Substitutions in an antibody Fv against human DDX59

The target was the probable ATP-dependent RNA helicase DDX59: NVRQIILWVEDPAKKKKLFEILNDKKLFKPPVLVFVDCKLGADLLSEAVQKITGLKSISIHSEKSQIERKNILKGLLEGDYEVVVSTGVLGRGLDLISVRLVVNFDMPSSMDEYVHQIGRVGRLGQNGTAITFINNNSKRLFWDIAKRVKPTGSILPPQLLNSP

The starting Fv, numbered sequentially along each chain, was: VH: QVQLQESGPGLVKPSQTLSLTCTVSGYTFTDYWIHWVRQAPGQGLEWMGIINPSGGYTSYAQKFKDRLTISKDTSKNQVVLTMTNMDPVDTATYYCARLYWDFSGEYFDYWGHGTLVTVSS VL: DIVMTQTPLSLPVTPGEPASISCRASQSVSRYLAWYQQKPGQAPRLLIYGASNRATGIPPRFSGSGYGTDFTLTINNIESEDAAYYFCQQRSDYPLTFGEGTKVEIK

Predicted complex (target, then binder):
Amino acid sequence: NVRQIILWVEDPAKKKKLFEILNDKKLFKPPVLVFVDCKLGADLLSEAVQKITGLKSISIHSEKSQIERKNILKGLLEGDYEVVVSTGVLGRGLDLISVRLVVNFDMPSSMDEYVHQIGRVGRLGQNGTAITFINNNSKRLFWDIAKRVKPTGSILPPQLLNSP
Amino acid sequence: QVQLQESGPGLVKPSQTLSLTCTVSGYTFTDYWIHWVRQAPGQGLEWMGIINPSGGYTSYAQKFKDRLTISKDTSKNQVVLTMTNMDPVDTATYYCARLYWDFSGEYFDYWGHGTLVTVSS
Amino acid sequence: DIVMTQTPLSLPVTPGEPASISCRASQSVSRYLAWYQQKPGQAPRLLIYGASNRATGIPPRFSGSGYGTDFTLTINNIESEDAAYYFCQQRSDYPLTFGEGTKVEIK
């Protein structure tokens, strides 16, 4: 019940692609959880989302208290935030979160983390989508990504399939 | 033209509170985050903290968090560093710098000239 | 805090020859690594951001590479004006720590 989409996106094109996704009426189904690999980047990207799109957006990472993180995630589910930008592991309370769309703006460093992140989609029988941006920075994971995603029928980027 | 200028006292006595001001011009104050970096004489760069002038969010290095405050005055296009309980080891040149962000990365594109603060009895 | 370790700390160079400086992070900083040049009495000057992108106005003899924990600044065709301190800085995690610096000196 999780549609896994892998897109080849070079780092300079990632923000543009994210805004295309957030503006796509078929893909954008709030609440949306966006994963990045940088705390400062989470702070900056959430601010950009709010300024450019007007969507209610906030960041979450370990510099925020555990209570604050729980309140932000609760707000995401209750509609106080339409987009939350997070670094990888979100800590306690994350296992209670179910969203309609996950965007891995940055590919996580391990397949275990990838599985955890896409597991935020489709809880309680709801369908959902996980979109992951990939490029050569994650080359060591290409085989594992293909192995997991190919059986789902999703089309993989040729740059990933043709990698040596 | 983008400019950042630090100002404040050049000499502070031990245990006193330092107040430095970073005045910016040539761009919209609230569009860019500002950080503070210091450099003791003959030493490397030490990141102290950062502020988002739009909402006032700050983050500080753990070493300074008990005595450092970074604040803003939007009406004056200023960021203010306040550090209590100064000690001679805090003698350094203090820089403010603007954080620029584009889609490929984050970097500090404009720095002030720095202001030397000597802490001496 | 992420510790940034630079090697070497001192690097004598001959004009016209290449030089390399290494920066190693105590944990992954992905691509979020910048290099700065600092001449005596001056503020730092950005050279490289995002591990490998030259900042505006930086000559092509400066290049950066790396991802994760190991990064390299390369200066090809060293010129006398390149004598300076060079610092890496990670911007992945707060605090945004710097390496200790490498002093590049012309022989």
């Amino acid at each position: 019940n999780v549609r896994q989409i892998i897109l080849w996106v070079e780092d300079p094109a990632k923000k543009k692609k994210l805004f295309e996704i957030l503006n796509d009426k078929k893909l954008f189904k709030p609440p949306v959880l966006v994963f990045v690999d940088c705390k400062l980047g989470a702070d900056l990207l959430s601010e950009a989302v709010q300024k450019i799109t007007g969507l209610k957006s906030i960041s979450i990472h370990s510099e925020k208290s555990q209570i604050e993180r729980k309140n932000i995630l609760k707000g995401l589910l209750e509609g106080d935030y339409e987009v939350v930008v997070s670094t990888g592991v979100l800590g306690r309370g994350l296992d209670l979160i179910s969203v309609r769309l996950v965007v891995n703006f940055d590919m996580p460093s391990s397949m275990d983390e990838y599985v955890h992140q896409i597991g935020r989609v489709g809880r309680l029988g709801q369908n959902g989508t996980a979109i992951t941006f990939i490029n050569n920075n994650s080359k060591r994971l290409f085989w594992d990504i293909a192995k997991r995603v190919k059986p789902t029928g999703s089309i993989l980027p040729p740059q990933l399939l043709n990698s040596p | 033209q983008v400019q950042l200028q630090e100002s404040g006292p050049g000499l502070v006595k031990p245990s006193q509170t330092l107040s430095l001001t970073c005045t910016v011009s040539g761009y919209t104050f609230t569009d860019y985050w500002i950080h503070w970096v210091r450099q003791a004489p003959g030493q490397g760069l030490e990141w102290m903290g950062i502020i988002n002038p739009s909402g006032g969010y700050t983050s500080y290095a753990q070493k300074f968090k008990d005595r450092l405050t970074i604040s803003k005055d939007t009406s004056k296009n200023q960021v203010v560093l306040t550090m209590t309980n100064m000690d001679p080891v805090d003698t350094a040149t203090y820089y403010c710098a603007r954080l620029y962000w584009d889609f490929s990365g984050e970097y500090f594109d404009y720095w002030g000239h720095g202001t030397l603060v000597t802490v001496s009895s | 805090d992420i510790v940034m370790t630079q090697t070497p700390l001192s690097l004598p160079v001959t004009p016209g020859e290449p030089a390399s400086i290494s920066c190693r992070a105590s944990q992954s900083v992905s691509r979020y690594l910048a290099w700065y040049q600092q001449k005596p009495g001056q503020a730092p000057r950005l050279l490289i951001y995002g591990a490998s992108n030259r900042a505006t106005g930086i000559p092509p003899r400066f290049s950066g590479s790396g991802y994760g924990t190991d990064f390299t600044l390369t200066i090809n065709n060293i010129e006398s004006e390149d004598a300076a301190y060079y610092f890496c800085q990670q911007r992945s995690d707060y605090p945004l720590t710097f390496g200790e610096g490498t002093k590049v000196e012309i022989k």

Nobody measured binding here, so every structure and outcome below is a computed prediction.

The first variant changed light-chain tyrosine 32 to leucine. This CDR-L1 tyrosine had hydrogen bonded to target Asp37 and rested against both Asp37 and Cys38. Relative to the parent, the predicted interaction was far weaker, so the tyrosine stayed. Leucine kept only the Cys38 contact, and light-chain Ser30 also lost its bond to Asp37. A shorter side chain with no hydroxyl probably served this acidic loop poorly.

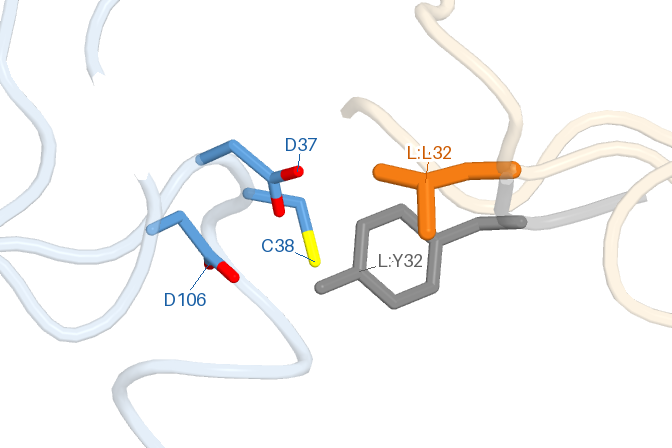
Light-chain tyrosine 32 (gray) to leucine (orange), with target Asp37, Cys38 and Asp106 in blue. In every panel, a dashed line is a polar contact in that particular model; only those that persist from model to model count as bonds in the text.

Next came heavy-chain tryptophan 101 to phenylalanine, in CDR-H3, where the indole had touched target Lys15, Leu44 and Ala48. The predicted binding outlook was slightly positive, and this variant became the parent. The smaller ring lay against target Cys38, Gly41 and Leu44, perhaps fitting a little more easily beside the glycine.

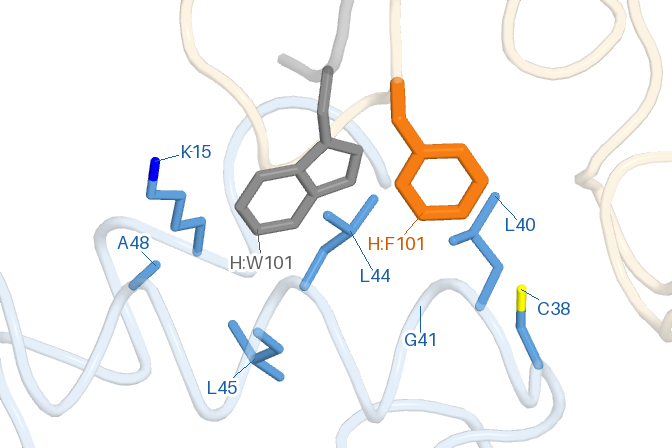
Heavy-chain tryptophan 101 to phenylalanine, with target Lys15, Cys38, Gly41, Leu44 and Ala48.

The third variant combined heavy-chain tyrosine 100 to histidine and glutamate 106 to glutamine, both in CDR-H3, with light-chain glycine 50 to aspartate in CDR-L2. None of the old residues consistently touched the target in this parent. The change was about neutral for predicted binding and was not kept. Gln106 reached target Leu44, apparently to little benefit, while the other two formed no stable contacts.

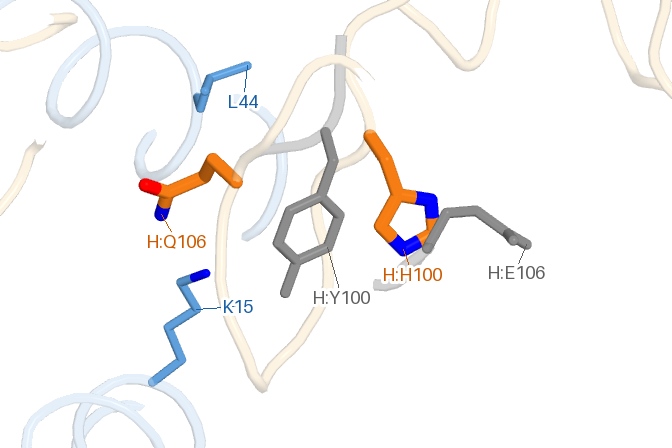
Heavy-chain glutamate 106 to glutamine and tyrosine 100 to histidine near target Lys15 and Leu44, with the parent overlaid on the new pose.

The same three noncontacting residues were then changed as heavy-chain tyrosine 100 to histidine, heavy-chain glutamate 106 to tyrosine and light-chain glycine 50 to aspartate. The modelled interaction was about as strong as in the parent, which stayed. Tyr106 covered target Leu40, Gly41 and Leu44, so broader packing did not automatically mean a better design.

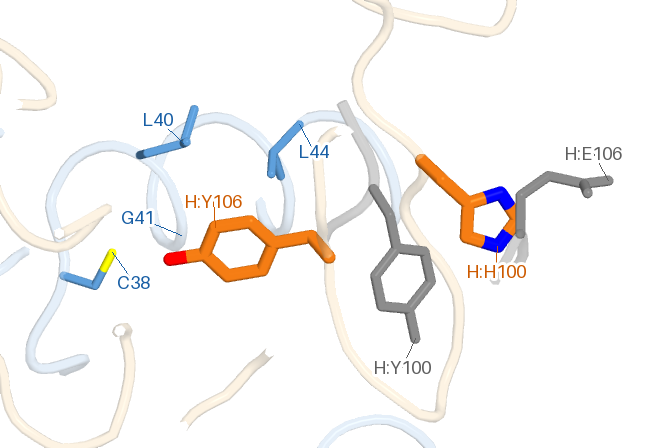
Heavy-chain glutamate 106 to tyrosine and tyrosine 100 to histidine near target Leu40, Gly41 and Leu44, with the parent overlaid on the new pose.

A light-chain variant changed serine 30 to tyrosine, aspartate 93 to glutamate and tyrosine 94 to leucine. Ser30 had hydrogen bonded to target Asp37. In CDR-L3, Asp93 had paired with target Lys39, while Tyr94 had bonded to target Asp43 and touched Lys39, Leu40 and Glu63. The computed outlook was strongly negative, and the variant was dropped. Its pose was too uncertain to read contacts from. Disturbing several polar interactions at once may explain this, but no single substitution could be blamed.

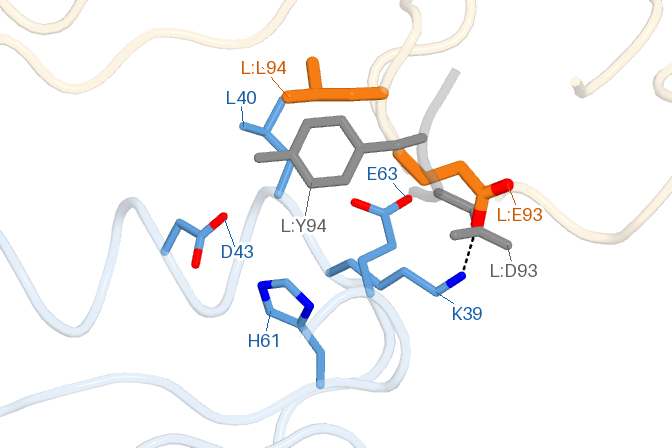
Light-chain tyrosine 94 to leucine and aspartate 93 to glutamate, with target Lys39, Leu40, Asp43 and Glu63.

Another variant changed heavy-chain tyrosine 100 to histidine, heavy-chain glutamate 106 to phenylalanine and light-chain glycine 50 to aspartate, again replacing residues without stable contacts. This helped predicted binding, and it became the parent. Of the three, only Phe106 consistently touched the target, at Cys38, Gly41 and Leu44. The glutamine and tyrosine versions differed only at this position, which suggests that a wholly nonpolar ring suited the patch in this background.

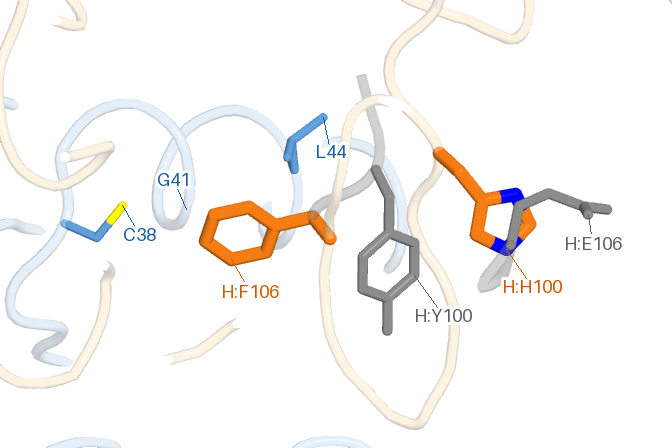
Heavy-chain glutamate 106 to phenylalanine and tyrosine 100 to histidine near target Cys38, Gly41 and Leu44, with the parent overlaid on the new pose.

Heavy-chain tyrosine 57 to histidine, in CDR-H2, was paired with light-chain serine 30 to arginine. The tyrosine had grazed target Asp43, His61 and Glu63, and the serine had rested against Asp37. The predicted interaction was weaker than the parent's, so neither was kept. Arg30 formed a salt bridge with Asp37, but His57 had no stable contact and heavy-chain Trp33 lost its packing against target Leu40. Such losses may have outweighed the new charge pair.

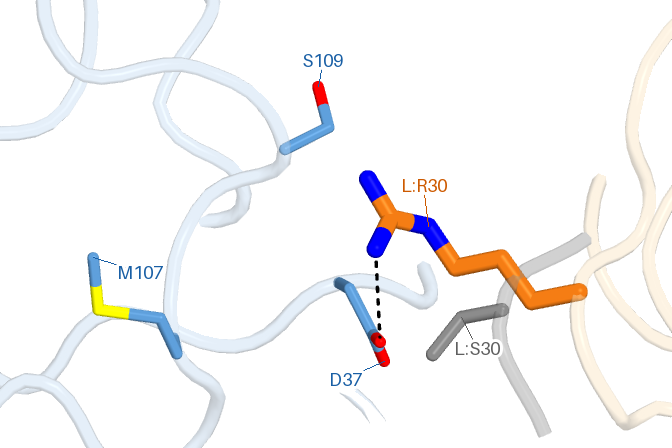
Light-chain serine 30 to arginine, with target Asp37, Met107 and Ser109.

Then came heavy-chain phenylalanine 106 to tyrosine with light-chain aspartate 50 to glutamate. The ring had covered target Cys38, Gly41 and Leu44, whereas the aspartate had no regular partner. The modelled outlook was negative, and the parent stayed. Tyr106 traded Cys38 for target Lys15, and Glu50 remained unengaged. The hydroxyl may have shifted the ring, though the light-chain substitution could also have contributed.

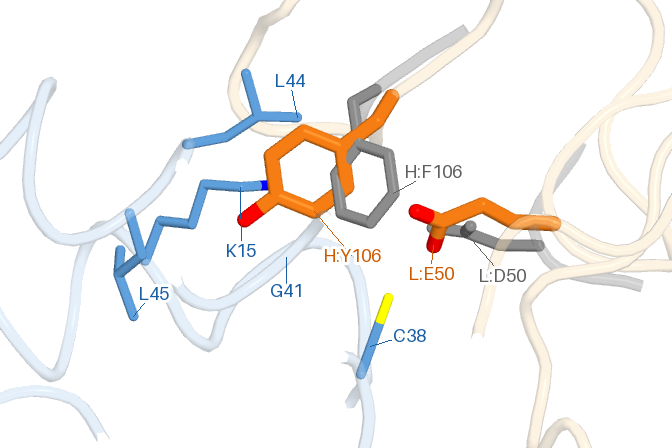
Heavy-chain phenylalanine 106 to tyrosine and light-chain aspartate 50 to glutamate, with target Lys15, Cys38, Gly41 and Leu44.

A heavy-chain variant changed alanine 61 to asparagine, phenylalanine 101 to tryptophan and phenylalanine 106 to glutamate. The framework alanine had no stable contact, Phe101 by then touched target Lys15, Leu44, Leu45 and Ala48, and Phe106 covered Cys38, Gly41 and Leu44. The change helped predicted binding and gave a new parent. Trp101 extended to target Ile52, Glu106 formed a salt bridge with Lys15, and light-chain Ser30 and Tyr32 regained their bonds to target Asp37. Asn61 had no regular target partner. The two restored residues may work as a pair, though none of the three substitutions was isolated.

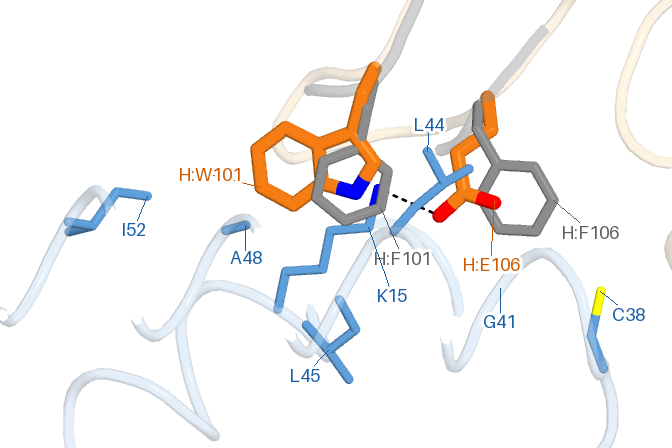
Heavy-chain phenylalanine 101 to tryptophan and phenylalanine 106 to glutamate, with target Lys15, Leu44, Ala48 and Ile52.

The next heavy-chain substitutions were tyrosine 57 to histidine, asparagine 61 to alanine and glutamate 106 to phenylalanine. Tyr57 had brushed target Asp43 and His61, while Glu106 had engaged Lys15 and Leu44. Relative to the parent, the computed interaction was weaker, and the set was dropped. Phe106 packed broadly, but the Lys15 salt bridge disappeared, as did the bonds from light-chain Ser30 and Tyr32 to target Asp37. Those polar contacts were plausibly worth more here than the added packing.

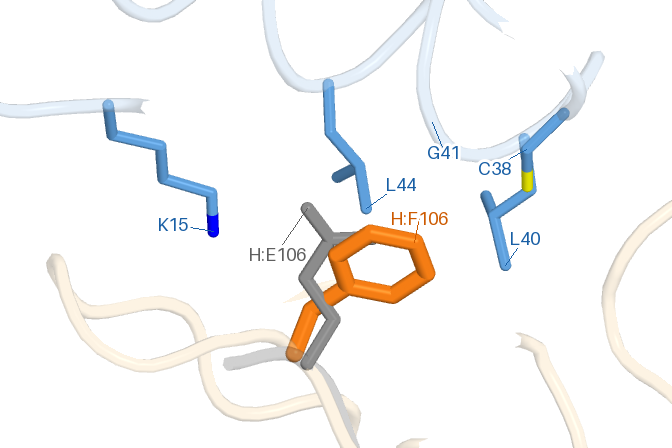
Heavy-chain glutamate 106 to phenylalanine, with target Lys15, Cys38, Leu40, Gly41 and Leu44.

Heavy-chain asparagine 61 to alanine was also tried with glycine 105 to aspartate and glutamate 106 to tyrosine. Gly105 had only skimmed target Lys15, the salt-bridge partner of Glu106. The predicted outlook was strongly negative, leaving the parent in place. Tyr106 touched target Lys15 and Leu44, but Asp105 did not take over the salt bridge, and heavy-chain Trp101 and Phe103 both lost the lysine. Replacing a flexible glycine may have reshaped CDR-H3.

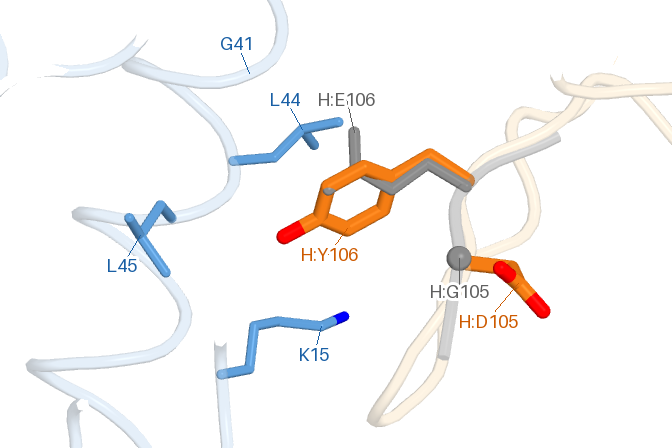
Heavy-chain glutamate 106 to tyrosine and glycine 105 to aspartate, with target Lys15, Gly41, Leu44 and Leu45.

Another variant joined heavy-chain tyrosine 57 to histidine and serine 59 to lysine with light-chain serine 30 to lysine. Tyr57 had grazed target Asp43 and His61, Ser59 had grazed Glu63, and Ser30 had bonded to Asp37. The change was roughly neutral for modelled binding and was not kept. Lys59 formed a salt bridge with Glu63 and Lys30 bonded to the Asp37 backbone, but heavy-chain Trp33 lost its bond to target Glu47. Gains and losses perhaps cancelled.

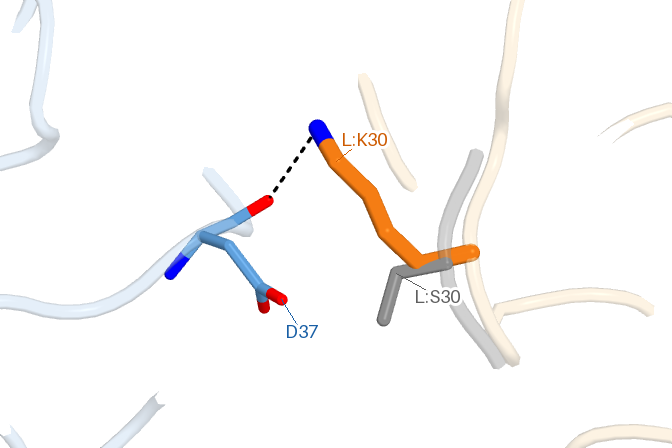
Light-chain serine 30 to lysine, with target Asp37.

Heavy-chain asparagine 61 to alanine and tryptophan 101 to phenylalanine were combined with light-chain arginine 91 to tyrosine. Trp101 had spanned target Lys15, Leu44, Ala48 and Ile52, and Arg91 had lightly touched Cys38 and Leu40. The predicted interaction was weaker, so the parent stayed. Phe101 exchanged Ile52 for target Leu45, while Tyr91 remained marginal. Since phenylalanine alone had been slightly favorable earlier, the other substitutions or the changed background may have been responsible.

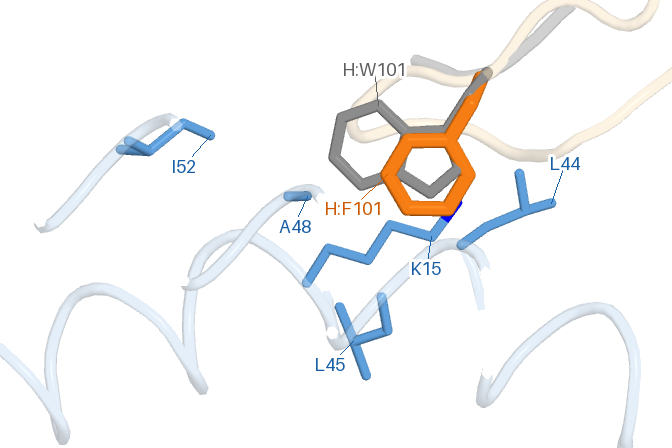
Heavy-chain tryptophan 101 to phenylalanine, with target Lys15, Leu44, Leu45, Ala48 and Ile52.

Heavy-chain tryptophan 33 to tyrosine and tyrosine 57 to arginine came with light-chain tyrosine 32 to isoleucine. Trp33, in CDR-H1, had covered target Leu40, Asp43 and Leu44 and bonded to Glu47. Tyr57 had brushed target Asp43 and His61, and Tyr32 had bonded to target Asp37 and Asp106. The computed outlook was about neutral, and the parent was retained. Tyr33 kept the Glu47 bond, Arg57 formed a salt bridge with target Glu68, and Ile32 touched only target Cys38. Heavy-chain gains may have offset the loss of the light-chain tyrosine.

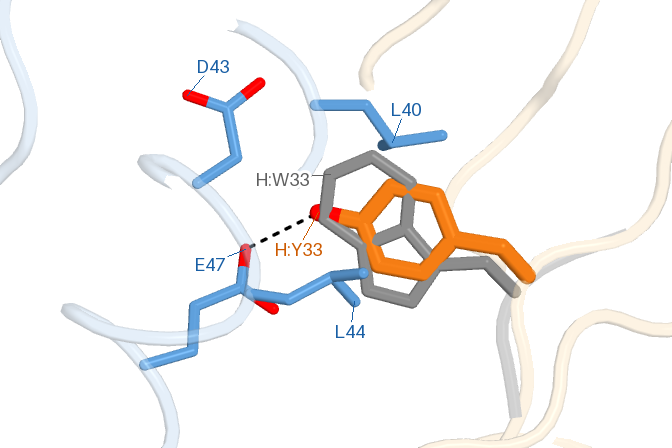
Heavy-chain tryptophan 33 to tyrosine, with target Leu40, Asp43, Leu44 and Glu47.

The best design overall was the ninth variant: VH: QVQLQESGPGLVKPSQTLSLTCTVSGYTFTDYWIHWVRQAPGQGLEWMGIINPSGGYTSYNQKFKDRLTISKDTSKNQVVLTMTNMDPVDTATYYCARLHWDFSGEYFDYWGHGTLVTVSS VL: DIVMTQTPLSLPVTPGEPASISCRASQSVSRYLAWYQQKPGQAPRLLIYDASNRATGIPPRFSGSGYGTDFTLTINNIESEDAAYYFCQQRSDYPLTFGEGTKVEIK

It had a confidently modelled interface and was predicted to bind far better than the start. Yet it differed only by heavy-chain alanine 61 to asparagine, heavy-chain tyrosine 100 to histidine and light-chain glycine 50 to aspartate. None consistently touched the target, so their own contacts did not explain the gain.

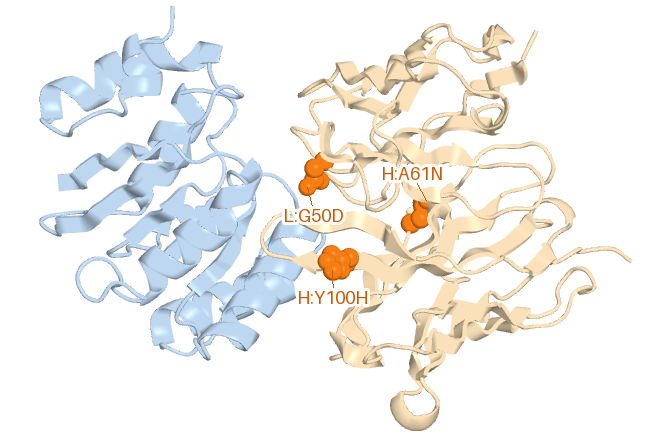
The final complex, with the target pale blue, the Fv pale orange and side chains that differ from the start as orange spheres.

The predictions favored large hydrophobic side chains against the target's helices: heavy-chain Trp33 and Leu99 over Leu40 and Leu44, an aromatic at heavy-chain 101 beside Leu44, and heavy-chain Phe103 against Lys15 and Phe19. Heavy-chain 106 depended on context, with phenylalanine favored alongside Phe101 and a glutamate paired with target Lys15 in the best design.

Around that core, they favored matched polar groups: heavy-chain Trp33 and Asn52 bonding to target Glu47, light-chain Ser30 and Tyr32 to target Asp37, and light-chain Tyr94 to target Asp43. Light-chain Arg31 paired with target Asp11 and Asp106, and light-chain Asp93 with target Lys39. The predictions argued against making light-chain Tyr32 aliphatic without compensation. Less certainly, because the substitutions came in groups, they also argued against disturbing light-chain Asp93 and Tyr94, replacing heavy-chain Gly105, or adding salt bridges at the expense of existing contacts.